# Side-chain changes in an antibody Fv against a Caldimicrobium RNA-binding protein

The starting design was an antibody Fv modeled along the exposed strand edges of an RNA-binding protein from Caldimicrobium. All structures and binding outcomes were computed rather than measured.

Target sequence, possibly a single domain: MCQAKIWVRVKGEEREVARDITQLEVKGDSLLLKTFFEAPKEIKGRIKEIDFLKGKVIIEADEFPQ

Starting design: VH: QVQLVQSGAEVKKPGSSVKVSCKASGGTISNYAISWVRQAPGQGLEWMGWILLIFNITNYAQKFQGRVIITADESSNTAYMELNSLKSEDTAVYYCAKEMGFSDGKSFTPGEGGLDIWGQGTMVTVSS VL: DIVLTQTPLSLPVSLGDQASISCRSSQSLLDSDGNTPLHWYLQKPGQSPKLLIYKASNRASGVPDRFSGSGSGTDFTLKISRVEAEDLGVYFCSQALPNQPPTFGAGTKLELK

Modelled complex:
Amino acid sequence: MCQAKIWVRVKGEEREVARDITQLEVKGDSLLLKTFFEAPKEIKGRIKEIDFLKGKVIIEADEFPQ
Amino acid sequence: QVQLVQSGAEVKKPGSSVKVSCKASGGTISNYAISWVRQAPGQGLEWMGWILLIFNITNYAQKFQGRVIITADESSNTAYMELNSLKSEDTAVYYCAKEMGFSDGKSFTPGEGGLDIWGQGTMVTVSS
Amino acid sequence: DIVLTQTPLSLPVSLGDQASISCRSSQSLLDSDGNTPLHWYLQKPGQSPKLLIYKASNRASGVPDRFSGSGSGTDFTLKISRVEAEDLGVYFCSQALPNQPPTFGAGTKLELK
Repeated sequence: MCQAKIWVRVKGEEREVARDITQLEVKGDSLLLKTFFEAPKEIKGRIKEIDFLKGKVIIEADEFPQ
Repeated sequence: QVQLVQSGAEVKKPGSSVKVSCKASGGTISNYAISWVRQAPGQGLEWMGWILLIFNITNYAQKFQGRVIITADESSNTAYMELNSLKSEDTAVYYCAKEMGFSDGKSFTPGEGGLDIWGQGTMVTVSS
Repeated sequence: DIVLTQTPLSLPVSLGDQASISCRSSQSLLDSDGNTPLHWYLQKPGQSPKLLIYKASNRASGVPDRFSGSGSGTDFTLKISRVEAEDLGVYFCSQALPNQPPTFGAGTKLELK
């Protein structure tokens, strides 16, 4: 398994919000992100794009997570 | 040419579980978004969820959340769907299928390309 | 969930006829990128479904050019210009908008008169 980098896109602007993701579970319009070293993180949004070569998952959302 | 071959038919009692396998050949299963879709006798198609193993991404239909577990194993090139707490209403043919357009290493949007390769289906019968 | 309504439910034809199958969605299938993930499948008796058309109008690999898809928004059509025996079976439309559970129409059975 490859570890993914998570980017969030809001109105065309993209920011990396997590990396080294070990699991991503989609729950409706929310996503649960797990890493090796931190508590699970929840992001509101939807998977818009998966870039296999770069290991990059782009989540489209209304606002960036804090 | 990618092929998906599923495990054989099963007869189950209510309250038990079933685990259906879906082995890929001609491609690497971790690189595909693999969906599970079922079809009850004389009924339409019902999506259950999908997995993309390379990034360990899972997505479950709300109806099945808590009862379905979708996994995959890279070493055996096989995806699995486990359905727990079986009821007679779960009697159906269960299909695995891969999404189009993912394996070429370019960006893709889940669902955009449809399900281009299907397994042969696995009949699961739940009866007393 | 998005409901897809197919008409007709049964379509009797003679070989060589033109055939037209409708799929109507309970809401627009236009996504934020301008894509329309509306797909068509054929399920022949005793077989698994086979992808025919993806994103409303694109033929899948190996699908003959006698199949064409059209439509936008909520109304979609699959056309077969000259029906052949291998085209008989049940046709399903499906939607797969990213933030919605995928759903399928009830099917249209294409059968000989």

Numbering is sequential along each chain. CDR-H2 paired backbone to backbone with target L24 and V26, while VH F55 lay against target C2, A4, I50, F52 and G55. CDR-H3 ran along target I47 to I50, and VL loops met target R46 and K48.

## VH T58->I/VH S107->R

Modeling suggested that, upon VH T58->I/VH S107->R, the binder gained affinity for the target. In CDR-H2, VH I58 kept its backbone hydrogen bonds to target L24 and V26 and added packing on Q23. In CDR-H3, VH R107 replaced a hydrogen bond to target E49 with a salt bridge. Either could have helped, and both were carried forward.

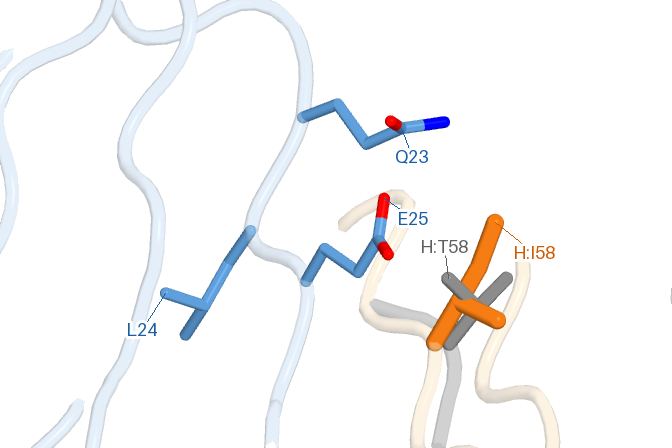
VH T58->I near target Q23, L24 and E25, with the old side chain gray, the new one orange and target residues blue. The close-ups each come from a single predicted structure, whose polar contacts are dashed; a bond that most other predictions lack is treated as absent in the text.

## VH I54->A/VL D31->N

The VH I54->A/VL D31->N variant was predicted to bind more weakly than the running best. VH A54 touched target M1 but lost the isoleucine's packing and backbone hydrogen bond with C2, perhaps being too small to seat CDR-H2. VL position 31, in CDR-L1, lost only a marginal contact with target K48. Neither change was kept.

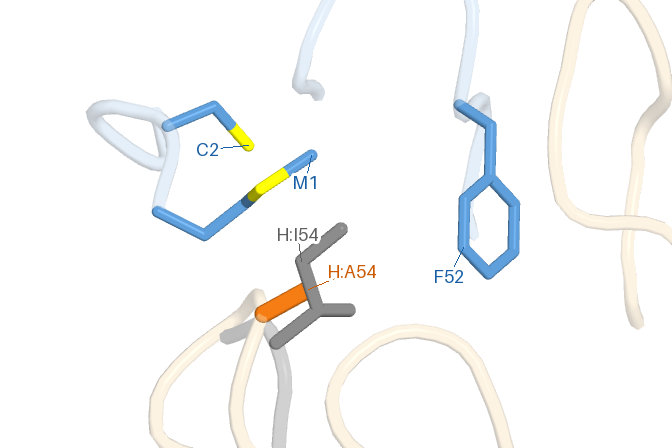
VH I54->A near target M1, C2 and F52.

## VH I58->F/VH N59->P

For VH I58->F/VH N59->P, predicted binding was sharply down. The original residues lay along target Q23, L24 and V26, but the variant could not be placed reliably and was dropped. Proline lacks a backbone NH and may have distorted the strand pairing, although the bulky phenylalanine could also have interfered.

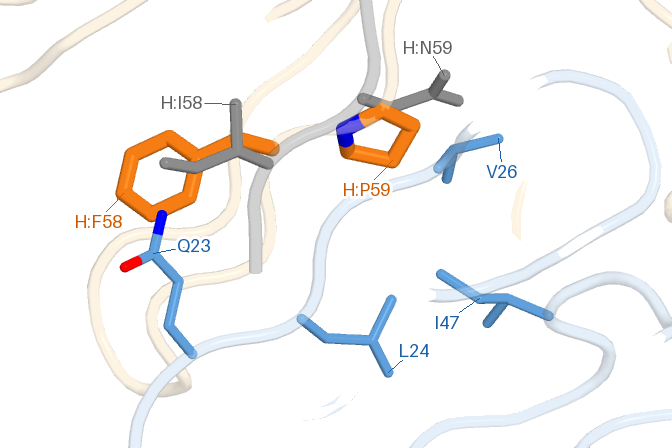
VH I58->F/VH N59->P near target Q23, L24, V26 and I47.

## VL S32->A/VL P101->H

For modeled binding, VL S32->A/VL P101->H was harmful. Removing the VL S32 hydroxyl cost a hydrogen bond to target K48, a plausible cause. VL position 101, in CDR-L3, made no lasting target contact with either residue. The pair was discarded.

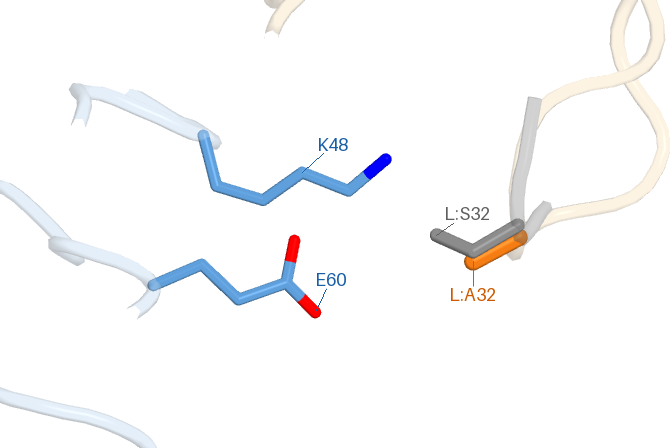
VL S32->A near target K48 and E60.

## VH N31->T/VH I54->M/VH F108->Y/VL S32->D

Relative to the running best, VH N31->T/VH I54->M/VH F108->Y/VL S32->D was predicted to favor complex formation. VH T31, in CDR-H1, packed on target F52, which asparagine had only grazed. VH M54 also reached F52, though without the backbone bond to target C2. VH Y108 preserved the phenylalanine's contacts with target I50 and F52. VL D32 traded a hydrogen bond to target K48 for a salt bridge with R46.

Fuller burial of the aromatic ring and better charge pairing were both plausible contributors. All four changes entered the running best.

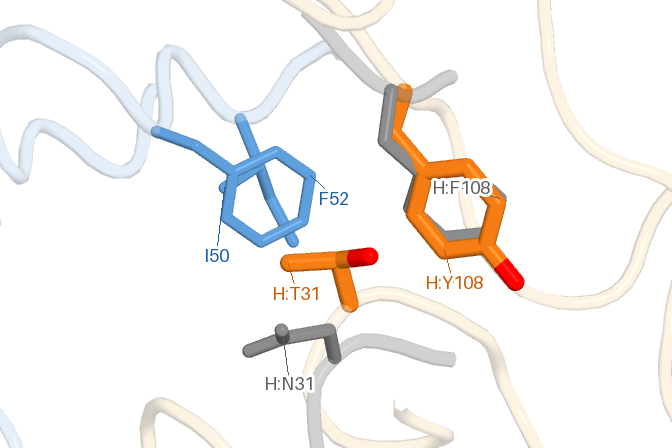
VH F108->Y/VH N31->T near target I50 and F52.

## VH F55->Y/VH P110->D

Modeling suggested that, upon VH F55->Y/VH P110->D, the binder lost much affinity. VH Y55 retained most of the phenylalanine's contacts but brought a hydroxyl into largely nonpolar surroundings. VH D110 gave up the proline's packing on target I47 and I50, and only brushed R46 and I47. Both changes put polar groups at hydrophobic sites, a likely cost, and neither was retained.

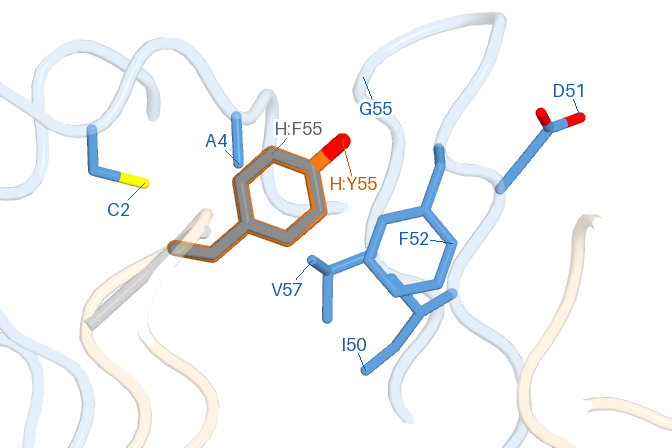
VH F55->Y near target C2, A4, I50, F52, G55 and V57.

## VH N59->M/VH R107->S

The VH N59->M/VH R107->S variant was expected to bind more strongly than the running best. VH M59 still packed on target V26, now with a nonpolar side chain suited to valine. The restored VH S107 gave up the salt bridge to target E49, but formed a backbone hydrogen bond with I50 and packed on I50 and F52. The arginine was thus apparently dispensable in this setting. Both changes were carried forward.

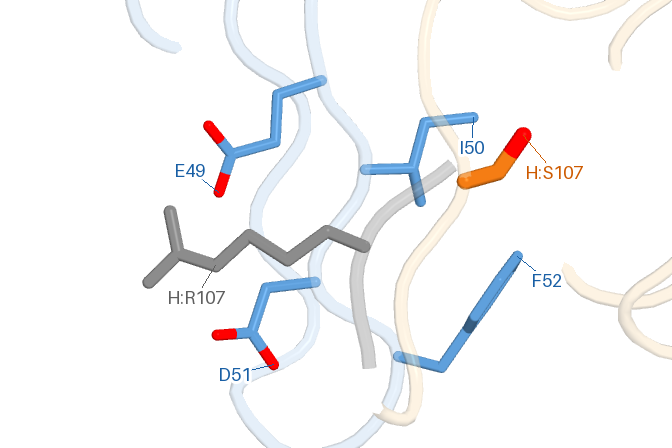
VH R107->S near target E49, I50, D51 and F52.

## VH F55->Y/VL D33->K

For VH F55->Y/VL D33->K, computed binding was down. VH Y55 stayed on the hydrophobic patch, touching target Q3 instead of G55. VL K33 broke the salt bridge with target K48 and placed a like charge nearby. Charge reversal offered a ready explanation, but the tyrosine's share remained unresolved. Both changes were dropped.

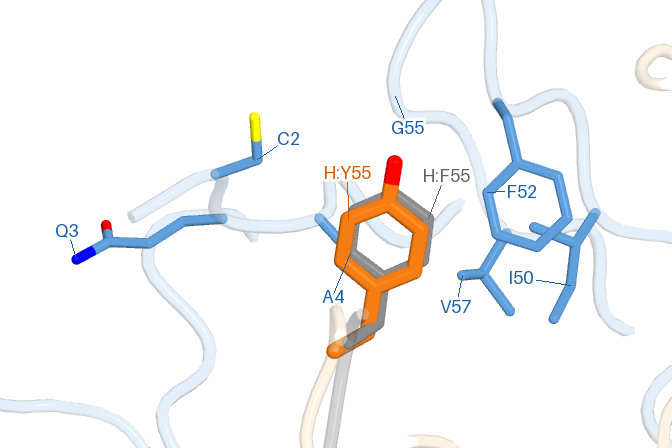
VH F55->Y near target C2, Q3, A4, I50, F52 and G55.

## VH T31->A/VL D32->Q

For predicted binding, VH T31->A/VL D32->Q was very harmful. VH A31 still packed on target F52, whereas neutral VL Q32 lost the salt bridge to R46 and only skimmed K48 and E60. VH K106 also lost its salt bridge to target E49. The missing charge pairs probably mattered, and the running best stood.

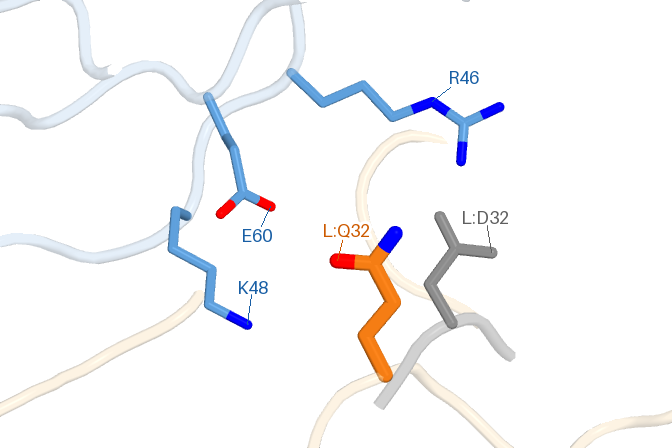
VL D32->Q near target R46, K48 and E60.

## VH T31->K/VH I57->E

Relative to the running best, VH T31->K/VH I57->E was predicted to strongly disfavor complex formation. No dependable binding arrangement emerged, and the design was set aside. VH T31 had packed on target F52, and VH I57 on L24 and I47. Charged replacements would presumably be costly to bury against these hydrophobic residues.

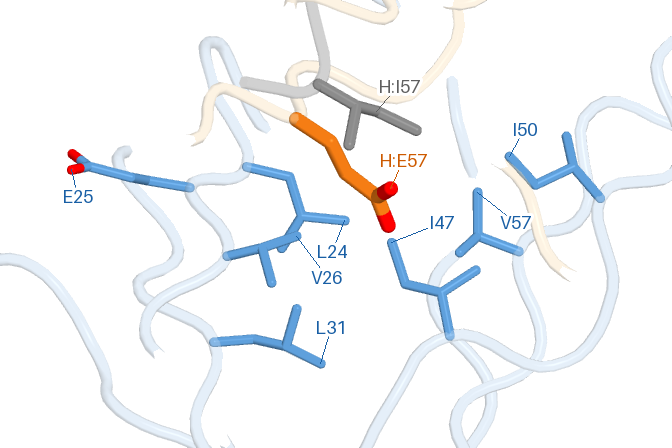
VH I57->E laid onto the earlier design's pose, near target L24, V26, I47 and I50.

## VH M54->I/VH N56->Y

Modeling suggested that, upon VH M54->I/VH N56->Y, the binder lost affinity. VH I54 kept the contact with target F52 and added C2. VH Y56 preserved packing on target Q23 and the backbone bond to L24, but not the asparagine's hydrogen bond to the T22 backbone. That loss may have contributed, along with the loss of the salt bridge between VH K106 and target E49. Neither change was adopted.

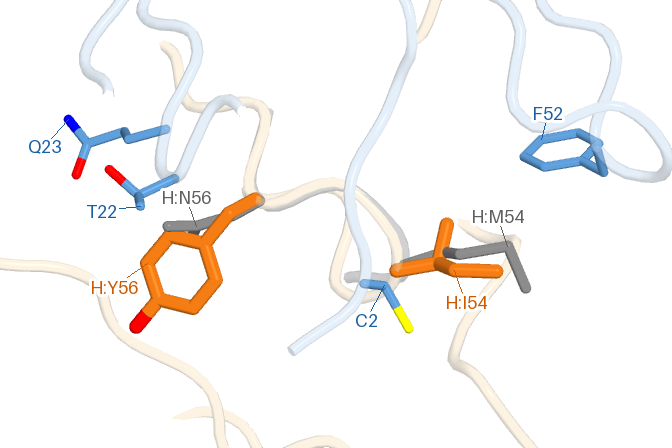
VH N56->Y/VH M54->I near target C2, T22, Q23 and F52.

## VH M59->V/VL N99->Q

The VH M59->V/VL N99->Q variant was predicted to bind far more weakly than the running best. VH V59 still touched target V26, and VL Q99, in CDR-L3, kept its packing on R46 while adding a hydrogen bond to E60. These contacts did not explain the decline. Elsewhere, VH T31, W50 and I57 lost their packing on target F52, V26 and I47, respectively, suggesting a shifted fit. The pair was discarded.

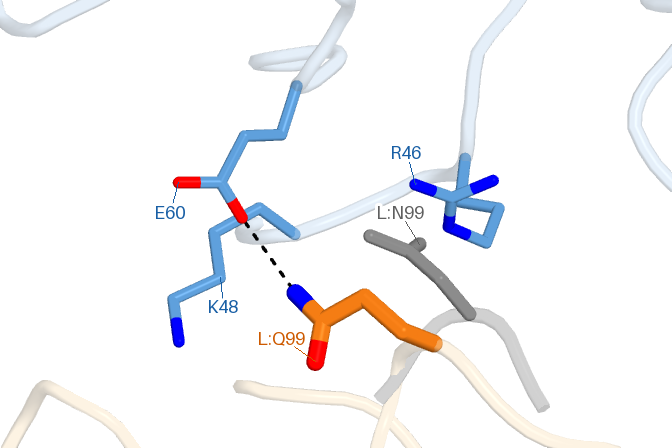
VL N99->Q near target R46, K48 and E60, with the old binder laid onto the new pose.

## VH N56->A/VL D33->E

For VH N56->A/VL D33->E, predicted binding was down. VL E33 maintained the salt bridge with target K48. VH A56 kept the backbone bond to target L24 but lost the T22 hydrogen bond and Q23 packing, making it the likelier cause. The running best was unchanged.

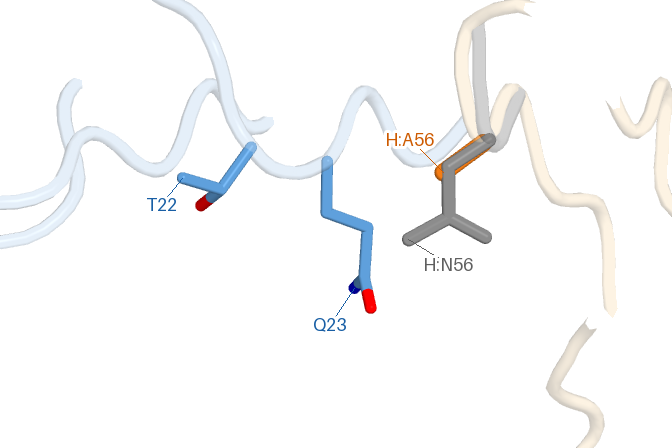
VH N56->A near target T22 and Q23.

## VH L52->P/VH F55->S

For computed binding, VH L52->P/VH F55->S was severely harmful. The model found no reliable placement, and the changes were dropped. VH L52 had packed on target F52, and VH F55 had covered the adjoining hydrophobic patch. Serine would leave that patch largely bare, while proline may have reshaped CDR-H2.

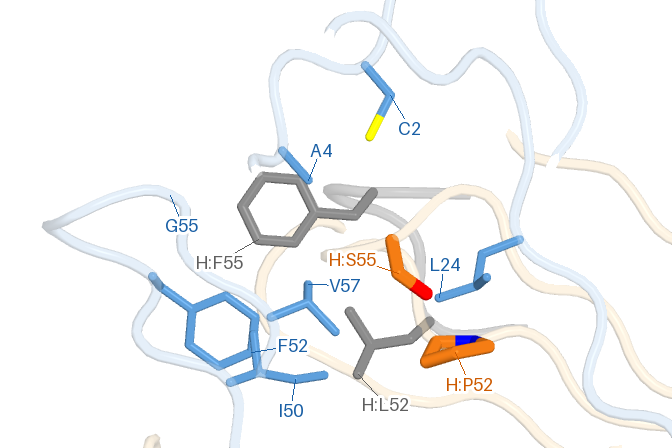
VH F55->S/VH L52->P laid onto the earlier design's pose, near target C2, A4, I50, F52 and G55.

## VH W50->F/VH N56->S/VH I58->L/VH G105->A

Relative to the running best, VH W50->F/VH N56->S/VH I58->L/VH G105->A was expected to disfavor complex formation markedly. VH L58 reproduced the isoleucine's contacts, but the smaller VH F50 no longer reached target V26, and VH S56 lost target T22 and Q23. VH A105 lost the backbone hydrogen bond to target F52, possibly because this part of CDR-H3 needed glycine's flexibility. The losses could not be separated, and no change was kept.

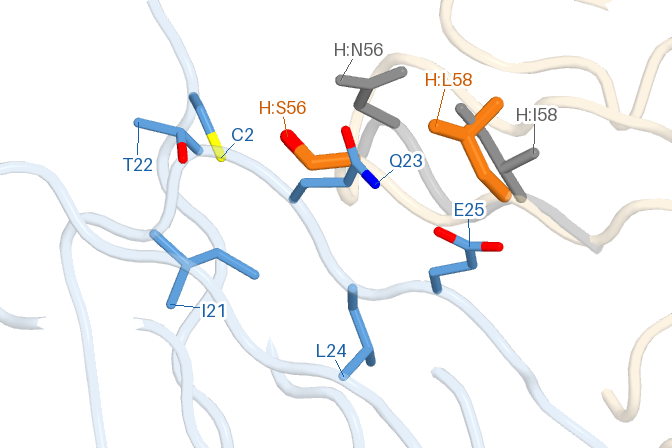
VH I58->L/VH N56->S near target T22, Q23, L24 and E25.

## VH S107->T/VH Y108->F

Modeling suggested that, upon VH S107->T/VH Y108->F, the binder lost substantial affinity. VH T107 moved from target I50 and F52 to D51, while position 108 left target E49 and took over the backbone bond to I50. VH K106 also lost its packing on target E49. Although chemically conservative, the changes appeared to shift CDR-H3 along the strand. Neither was retained.

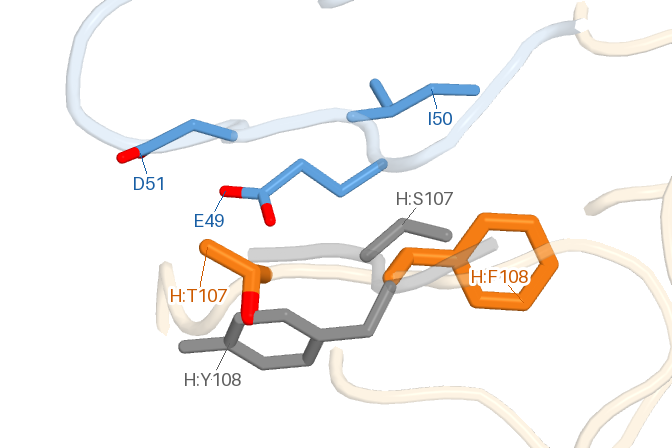
VH S107->T/VH Y108->F near target E49, I50 and D51, with the old binder laid onto the new pose.

## VH F55->L/VH N56->A/VH S107->A/VH T109->D

The VH F55->L/VH N56->A/VH S107->A/VH T109->D variant was predicted to show far weaker binding than the running best. VH L55 covered only target A4 and I50, and VH A56 lost its hydrogen bonds to target T22 and L24. VH A107 kept the backbone bond to target I50 but lost its packing. VH D109 touched target K48 without forming a salt bridge, and the threonine's backbone bond there was gone. Both loops appeared to loosen, and the design was dropped.

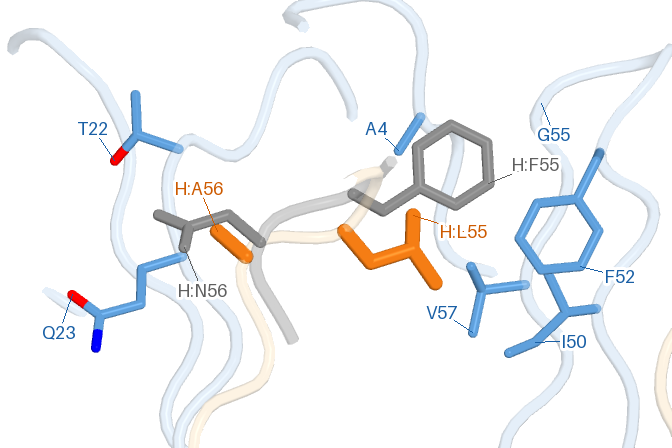
VH F55->L/VH N56->A near target A4, T22, Q23, I50, F52 and G55.

## Final design

The best design overall was the one produced by VH N59->M/VH R107->S. It differed from the start by VH N31->T/VH I54->M/VH T58->I/VH N59->M/VH F108->Y/VL S32->D and was predicted to bind far better, with a confidently modeled interface.

Final sequence: VH: QVQLVQSGAEVKKPGSSVKVSCKASGGTISTYAISWVRQAPGQGLEWMGWILLMFNIIMYAQKFQGRVIITADESSNTAYMELNSLKSEDTAVYYCAKEMGFSDGKSYTPGEGGLDIWGQGTMVTVSS VL: DIVLTQTPLSLPVSLGDQASISCRSSQSLLDDDGNTPLHWYLQKPGQSPKLLIYKASNRASGVPDRFSGSGSGTDFTLKISRVEAEDLGVYFCSQALPNQPPTFGAGTKLELK

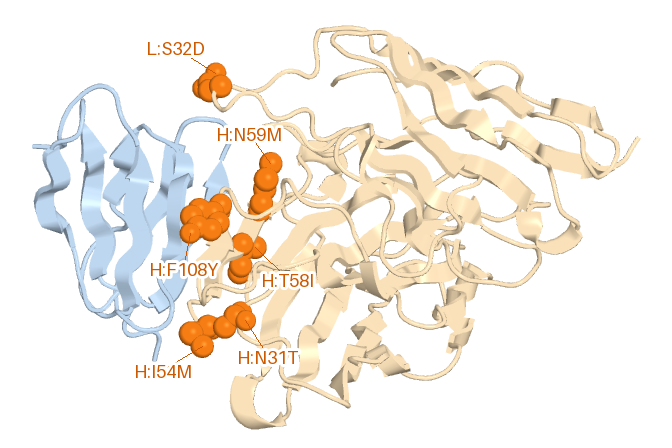
The final complex, with the target pale blue, the binder pale orange and side chains that differ from the start as orange spheres.

## What the predictions favored

Since changes were always combined, these preferences are inferences. The predictions favored backbone pairing along two target edges: VH N56 and I58 against L24 and V26, and VH G105, S107 and T109 against F52, I50 and K48.

Nonpolar packing filled the space between and around them. Phenylalanine was preferred at VH 55, on the target patch formed by C2, A4, I50, F52 and G55. VH T31, L52 and M54 surrounded target F52, VH W50 and M59 covered V26, and VH I57 and P110 met I47. Polar contacts lined the rim: asparagine at VH 56 for the target T22 backbone, acidic residues at VL 32 and 33 for target R46 and K48, and lysine at VH 106 for target E49.

The predictions argued against smaller or more polar residues at VH 55, replacing VH N56, new prolines in CDR-H2, charges against hydrophobic target surfaces, and removing the acidic charges at VL 32 and 33. Even conservative changes around VH 107 and 108 warranted caution.